# Changing a nanobody against a bacterial STAS domain

The surface this nanobody covers is mostly helical, with methionine, isoleucine, valine and tyrosine side chains lying beside a polar stretch of serine, histidine and arginine. It belongs to a bacterial STAS domain-containing protein. All structures and binding effects here are computed rather than measured, so they may be mistaken.

Target: MGPVESNTEMSIEVRNGNLHVRLQGAFGIDTAMILTSHISRRYREGSNVFIHTSGVTTVSPQSREMFQTMLGVYNLPVKHIYLMGEKGFKICHDGGRVIVRNTSGSRKKCGNSCKNCR

Starting nanobody: QVQLQESGGGLVQAGGSLRLSCTTSGLTSGIDLLSWFRQAPGEEREFVGAIKTGDGRLDYADSVKGRFTISRDNAKNTFYLQMNSLKTEDTAVYYCAALLLLSRRGLAYYVYWGQGTQVTVSS

Modelled complex:
């Protein structure tokens, strides 16, 4: 099998000392592996990571488990990693947080910490 | 541009052992992670274990800890999955994968997959 050219595009930048990743396209196993490696390379201790999911079209169940696994493989600080937007609920890792805009259906049910977005 | 070739699969009785090999070729200096996955019929692809190339750190799925071991032979550009105490639940196609850091504007990472090798554990 040749290289998997991702159908998922990522842009990554540092803003006010925090890492911002914007995802576009399907969130699959390769996405989870690439995303965690990107974060690991760029992450600075003590800062936060914001993964913006508004451009995510689909999330496979195995990619959620892969994201969780790869956070461990790269020893990333799960409590500092935030999923921005409603697709974040489909990706959310144990100990993670999902931040959504306040709407009638998704108001602050996770408060300012969404780690238990059961 | 990395090519991965698995070998060593086959039929083995439960309780037995098998060693899988994954030979890497091409631009291998950029590999950040080498990993094994498996997929049983009708199921999702599952993480088995990985080695980080920079520091040699090993990670394994809970289902295989203590039974499976990953190792490398850099002289042969090969990494291995030693599978001991095999169970019928270990029956799957096993894939090796390499996560590469490549220098490109905007996107620097790619995942390469091997073609897979069948492991069948009979009771």
């Amino acid at each position: 099998m040749g290289p998997v050219e991702s159908n998922t595009e990522m842009s990554i930048e540092v803003r006010n000392g925090n890492l911002h990743v914007r995802l576009q396209g399907a969130f699959g196993i390769d996405t989870a592996m690439i995303l965690t490696s990107h974060i690991s390379r760029r992450y600075r201790e003590g800062s936060n990571v914001f993964i913006h999911t508004s451009g995510v079209t689909t999330v496979s169940p195995q990619s959620r488990e892969m994201f969780q696994t790869m956070l461990g493989v790269y020893n990333l600080p799960v409590k500092h990693i935030y999923l921005m937007g409603e697709k974040g609920f489909k990706i959310c890792h144990d100990g993670g947080r999902v931040i959504v805009r306040n709407t009638s259906g998704s108001r602050k049910k996770c408060g300012n910490s969404c780690k238990n977005c059961r | 541009q990395v090519q991965l070739q698995e070998s060593g699969g086959g039929l083995v009785q439960a309780g037995g052992s098998l060693r899988l090999s994954c030979t890497t070729s091409g631009l291998t200096s950029g590999i950040d992670l080498l990993s094994w996955f498996r997929q049983a019929p009708g199921e999702e692809r599952e993480f088995v274990g990985a080695i980080k190339t920079g520091d040699g750190r090993l990670d394994y799925a809970d289902s295989v800890k203590g039974r499976f071991t990953i190792s490398r032979d850099n002289a042969k550009n090969t990494f291995y999955l030693q599978m001991n105490s095999l169970k019928t639940e270990d029956t799957a196609v096993y894939y090796c994968a390499a996560l590469l850091l490549l220098s490109r504007r905007g996107l620097a990472y790619y995942v390469y997959w091997g073609q897979g090798t069948q492991v069948t554990v009979s009771s």

Numbering runs sequentially along each chain, not by an antibody scheme. Each variant is built on the current lead, the best design so far, and compared with it.

## L107F

Binder L107, in CDR3, has no stable contact with the target. With phenylalanine here, the variant ranks about level with the starting design. The ring only grazes target H38 and R41, probably too lightly to matter, and leucine stays.

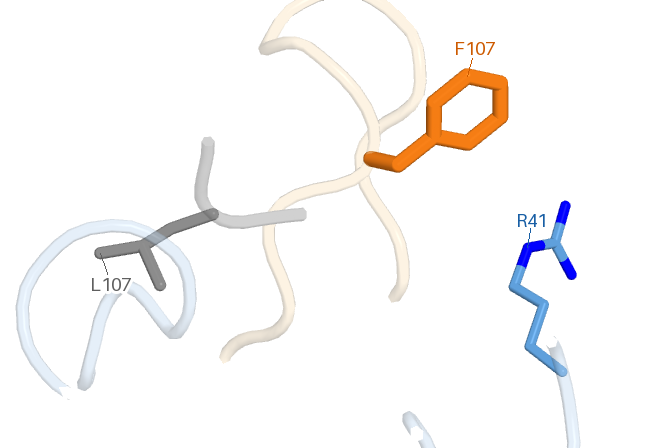
L107F near target R41, with the old binder laid onto the new pose; in close-ups the old side chain is gray, the new one orange and target residues blue. Dashes in these pictures mark polar contacts in a single prediction; some don't hold up in repeat predictions, and the text doesn't count them.

## Y109Q

In CDR3, Y109 lies against target I34, S37, H38 and R41. Glutamine brings no predicted gain or loss. It still touches I34 and H38 and adds a hydrogen bond to H38, which may offset the contacts it gives up. The lead is unchanged.

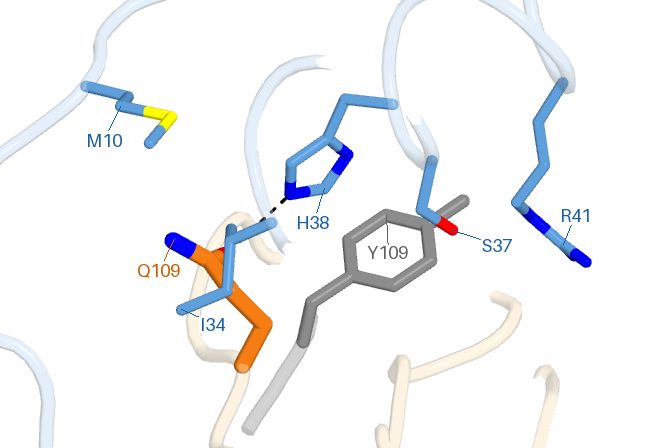
Y109Q with target M10, I34, S37, H38 and R41.

## L99E

CDR3 residue L99 rests on target I34. Replacing it with glutamate causes a large predicted loss. The variant cannot be placed reliably on the target, so its contacts are unknown, but burying a charge against a hydrocarbon side chain is a likely cost. Leucine is retained.

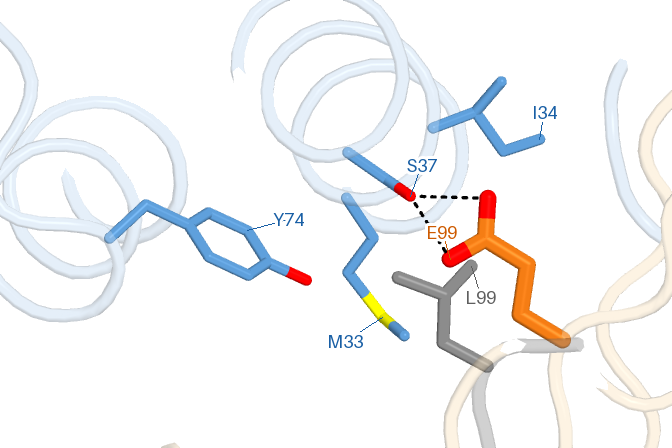
L99E with target M33, I34, S37 and Y74.

## G106A + Y112F

Within CDR3, G106 brushes target H38 and Y112 touches target P3. The pair ranks much the same as the current lead and is set aside. Neither new residue holds a contact. Binder L107 now meets target R42, while binder R104 comes close to the like-charged target R41, so small effects may cancel.

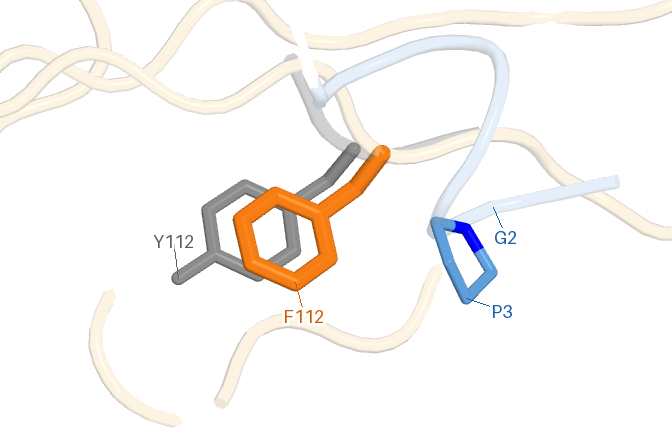
Y112F with target G2 and P3.

## Y109L

Leucine now replaces the tyrosine that spans target I34, S37, H38 and R41. This variant comes out ahead in the prediction and becomes the current lead. L109 keeps I34, S37 and H38, and the backbone of binder G106 gains a hydrogen bond to target R42. Since glutamine also dropped the ring without a gain, the benefit probably comes from leucine's compact, nonpolar fit on the helix.

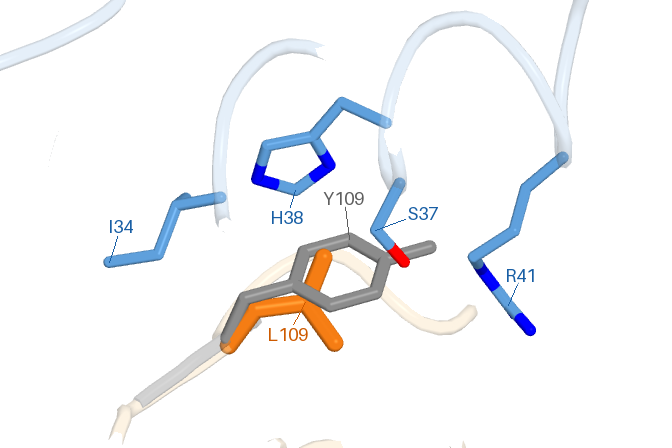
Y109L with target I34, S37, H38 and R41.

## L99D

Aspartate takes the place of the CDR3 leucine that contacts target I34. The variant ranks far worse and is discarded. As with glutamate, no dependable binding arrangement emerges. Acids of two lengths give the same result, which points to the charge or the lost nonpolar contact as the problem.

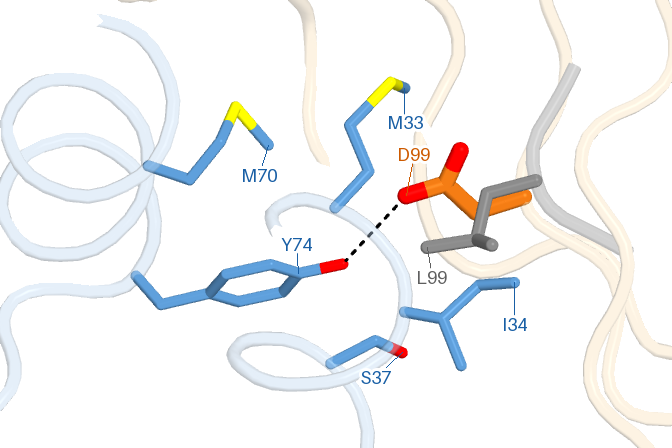
L99D with target M33, I34, S37, M70 and Y74.

## D32H + L101I

D32, in CDR1, hydrogen-bonds to target S37 and Y74, while L101, in CDR3, leans on target R41. Changing both puts the variant far behind in the prediction, and neither is kept. Its position on the target is uncertain. Disrupting the aspartate's bonds is a plausible cause, but the two changes cannot be separated here.

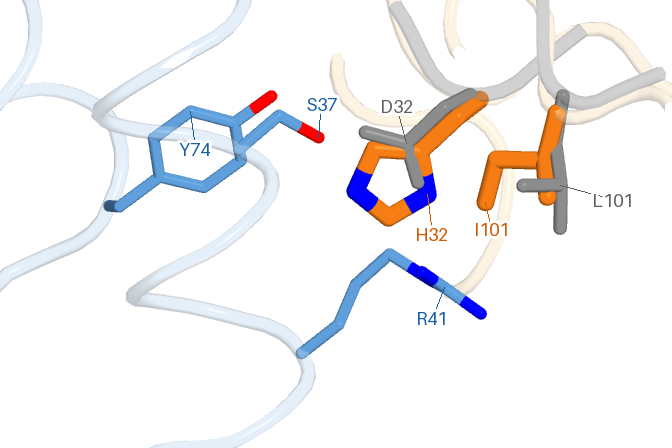
D32H + L101I with target S37, R41 and Y74.

## R57G

The CDR2 residue R57 donates a hydrogen bond to the backbone of target G72. Removing its side chain leaves the ranking essentially unchanged, so the lead stands. Glycine makes no lasting contact, and the bond from binder G106 to target R42 disappears. Binder K52 gains a bond to the backbone of target V73, which may compensate.

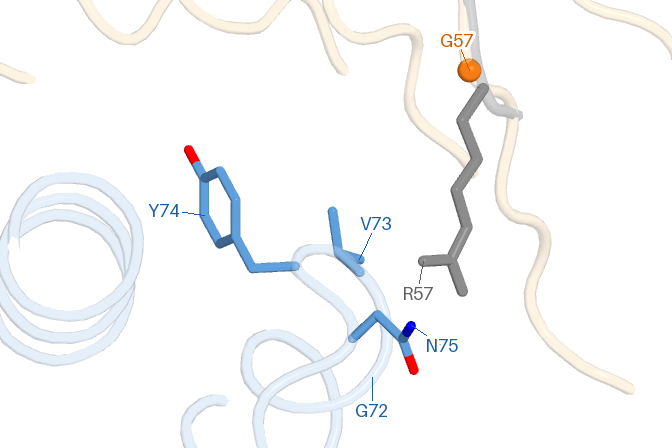
R57G with target G72, V73, Y74 and N75.

## L101Y + V111M

Both sites are in CDR3: L101 touches target R41, and V111 sits against target D30, M33 and I34. The result is a large predicted loss, and the pair is dropped. Y101 still reaches R41, but M111 loses I34, and binder W113 loses target I29. The larger side chains may disturb a close fit, though either could be responsible.

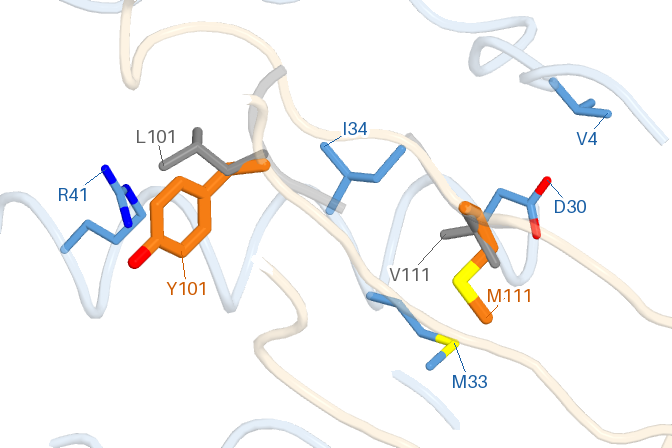
L101Y + V111M with target V4, D30, M33, I34 and R41.

## D32Y

This time the aspartate bonded to target S37 and Y74 changes alone, to tyrosine. The variant ranks far worse, so D32 stays. The model finds no convincing placement, and a bulky ring probably cannot reproduce the short carboxylate's hydrogen bonds. A change at this position alone is thus enough for a large predicted loss.

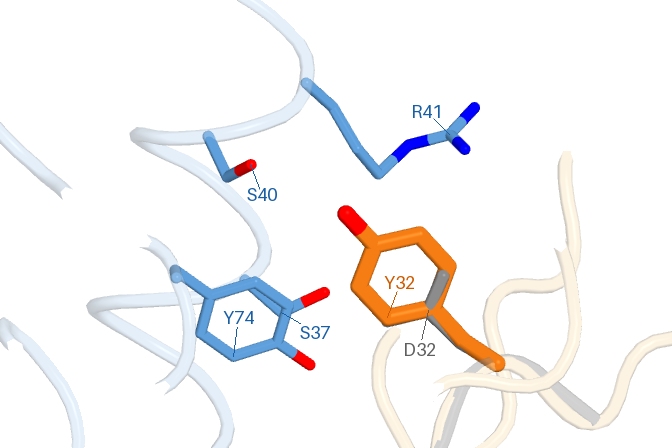
D32Y, with the variant laid onto the earlier design's pose, beside target S37, S40, R41 and Y74.

## D59Y

In CDR2, D59 sits against target V73. Tyrosine gives a predicted gain and is carried forward. It covers both G72 and V73, and an uncharged ring likely suits this nonpolar spot better than an acid does. Elsewhere, binder L33 reaches target M70 and binder E44 reaches target P61, while the hydrogen bonds from binder R57 and G106 are lost.

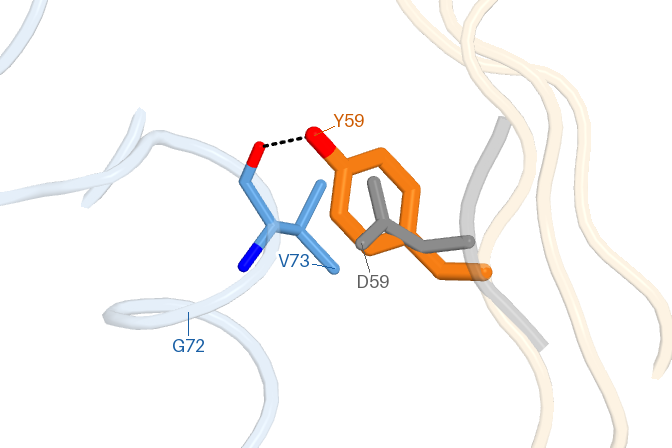
D59Y with target G72 and V73.

## K52R + Y110D

K52, in CDR2, contacts target V73 and Y74, and Y110, in CDR3, contacts target E5. Together the changes rank better, and both join the lead. R52 keeps only V73, D110 just skims target I34, and binder L33 shifts from target M70 to V73. These contacts do not explain the gain, and neither change can be credited alone.

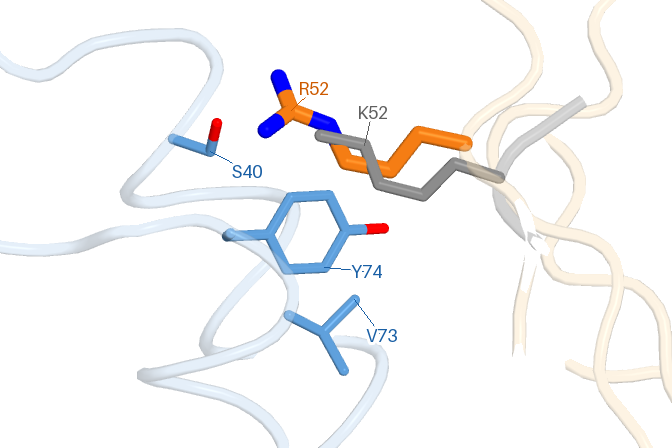
K52R with target S40, V73 and Y74.

## Y59L

In the current lead, binder Y59 covers target G72 and V73 and also hydrogen-bonds to their backbone. Leucine comes out neither ahead nor behind in the prediction, and tyrosine remains. L59 touches both residues without those bonds, while binder L99 loses a contact with target M33. Nonpolar coverage therefore seems to matter more here than hydrogen bonding.

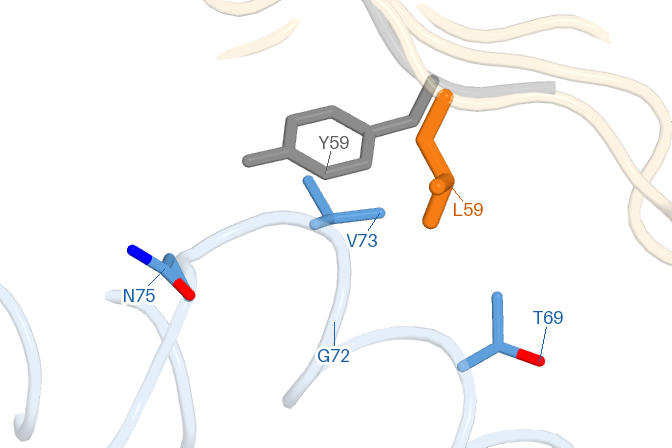
Y59L with target T69, G72, V73 and N75.

## R57L

By now, binder R57 makes only glancing contact with target N75. Leucine ranks about the same and is not adopted. It lightly touches target V73, and binder Y59 loses its bond to that residue's backbone. Taken with the glycine result, this suggests that position 57 contributes little.

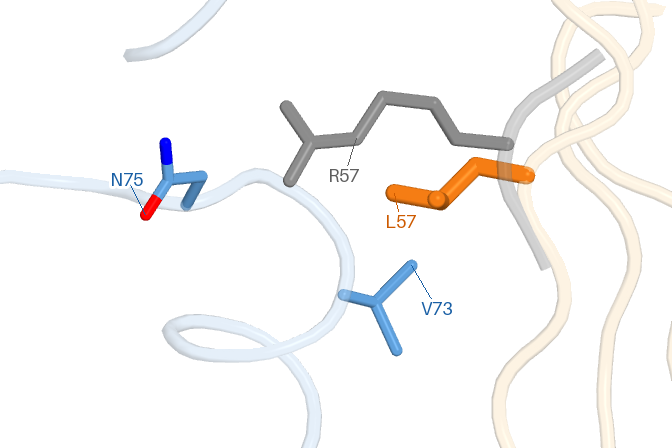
R57L with target V73 and N75.

## D32P

Binder D32 hydrogen-bonds to target S37 and Y74 and also rests against Y74. With proline, the variant falls far behind in the prediction and is rejected. P32 holds no contact, and binder L33, L99 and L101 lose target V73, M33 and R41, respectively. Proline cannot supply the side-chain bonds, and it may also distort CDR1.

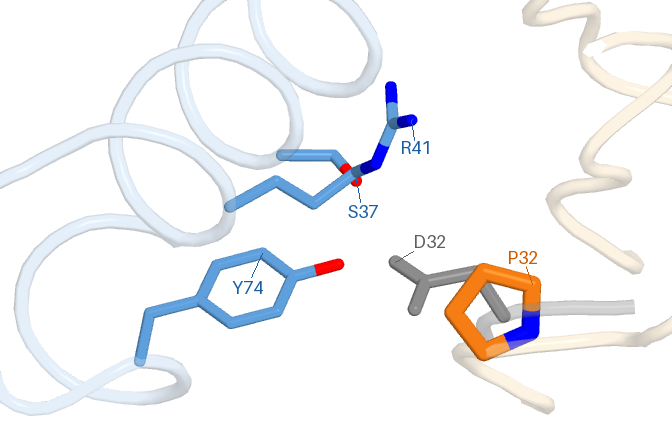
D32P with target S37, R41 and Y74.

## The final lead

The best design carries Y109L + D59Y + K52R + Y110D. It ranks far better than the starting nanobody, and its interface is predicted with confidence.

Final nanobody: QVQLQESGGGLVQAGGSLRLSCTTSGLTSGIDLLSWFRQAPGEEREFVGAIRTGDGRLYYADSVKGRFTISRDNAKNTFYLQMNSLKTEDTAVYYCAALLLLSRRGLALDVYWGQGTQVTVSS

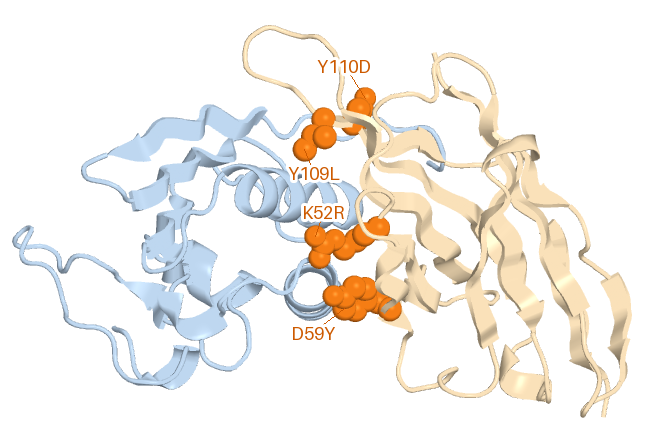
The whole final complex, with the target pale blue, the binder pale orange and the side chains that differ from the start as orange spheres.

## What this target wants from a binder

The predictions favor nonpolar coverage of the helices around a polar anchor. That anchor is binder D32, bonded to target S37 and Y74. Tyrosine and proline there each bring a large predicted loss, as does histidine when paired with L101I.

Around target M33 and I34, the models favor keeping binder L99 and V111, with leucine at 109 extending along the helix to H38. At target G72 and V73, they prefer an uncharged side chain at binder position 59, where tyrosine and leucine do about equally well. R52 and D110 are supported only as a pair. Framework residues F37, F47 and W113 complete the modelled interface against target I29, M33, M66 and T69, though they are never varied.

The predictions argue against replacing D32, placing an acid at 99, or enlarging 101 and 111 together. The changes tried at binder positions 57, 106, 107 and 112 make little predicted difference.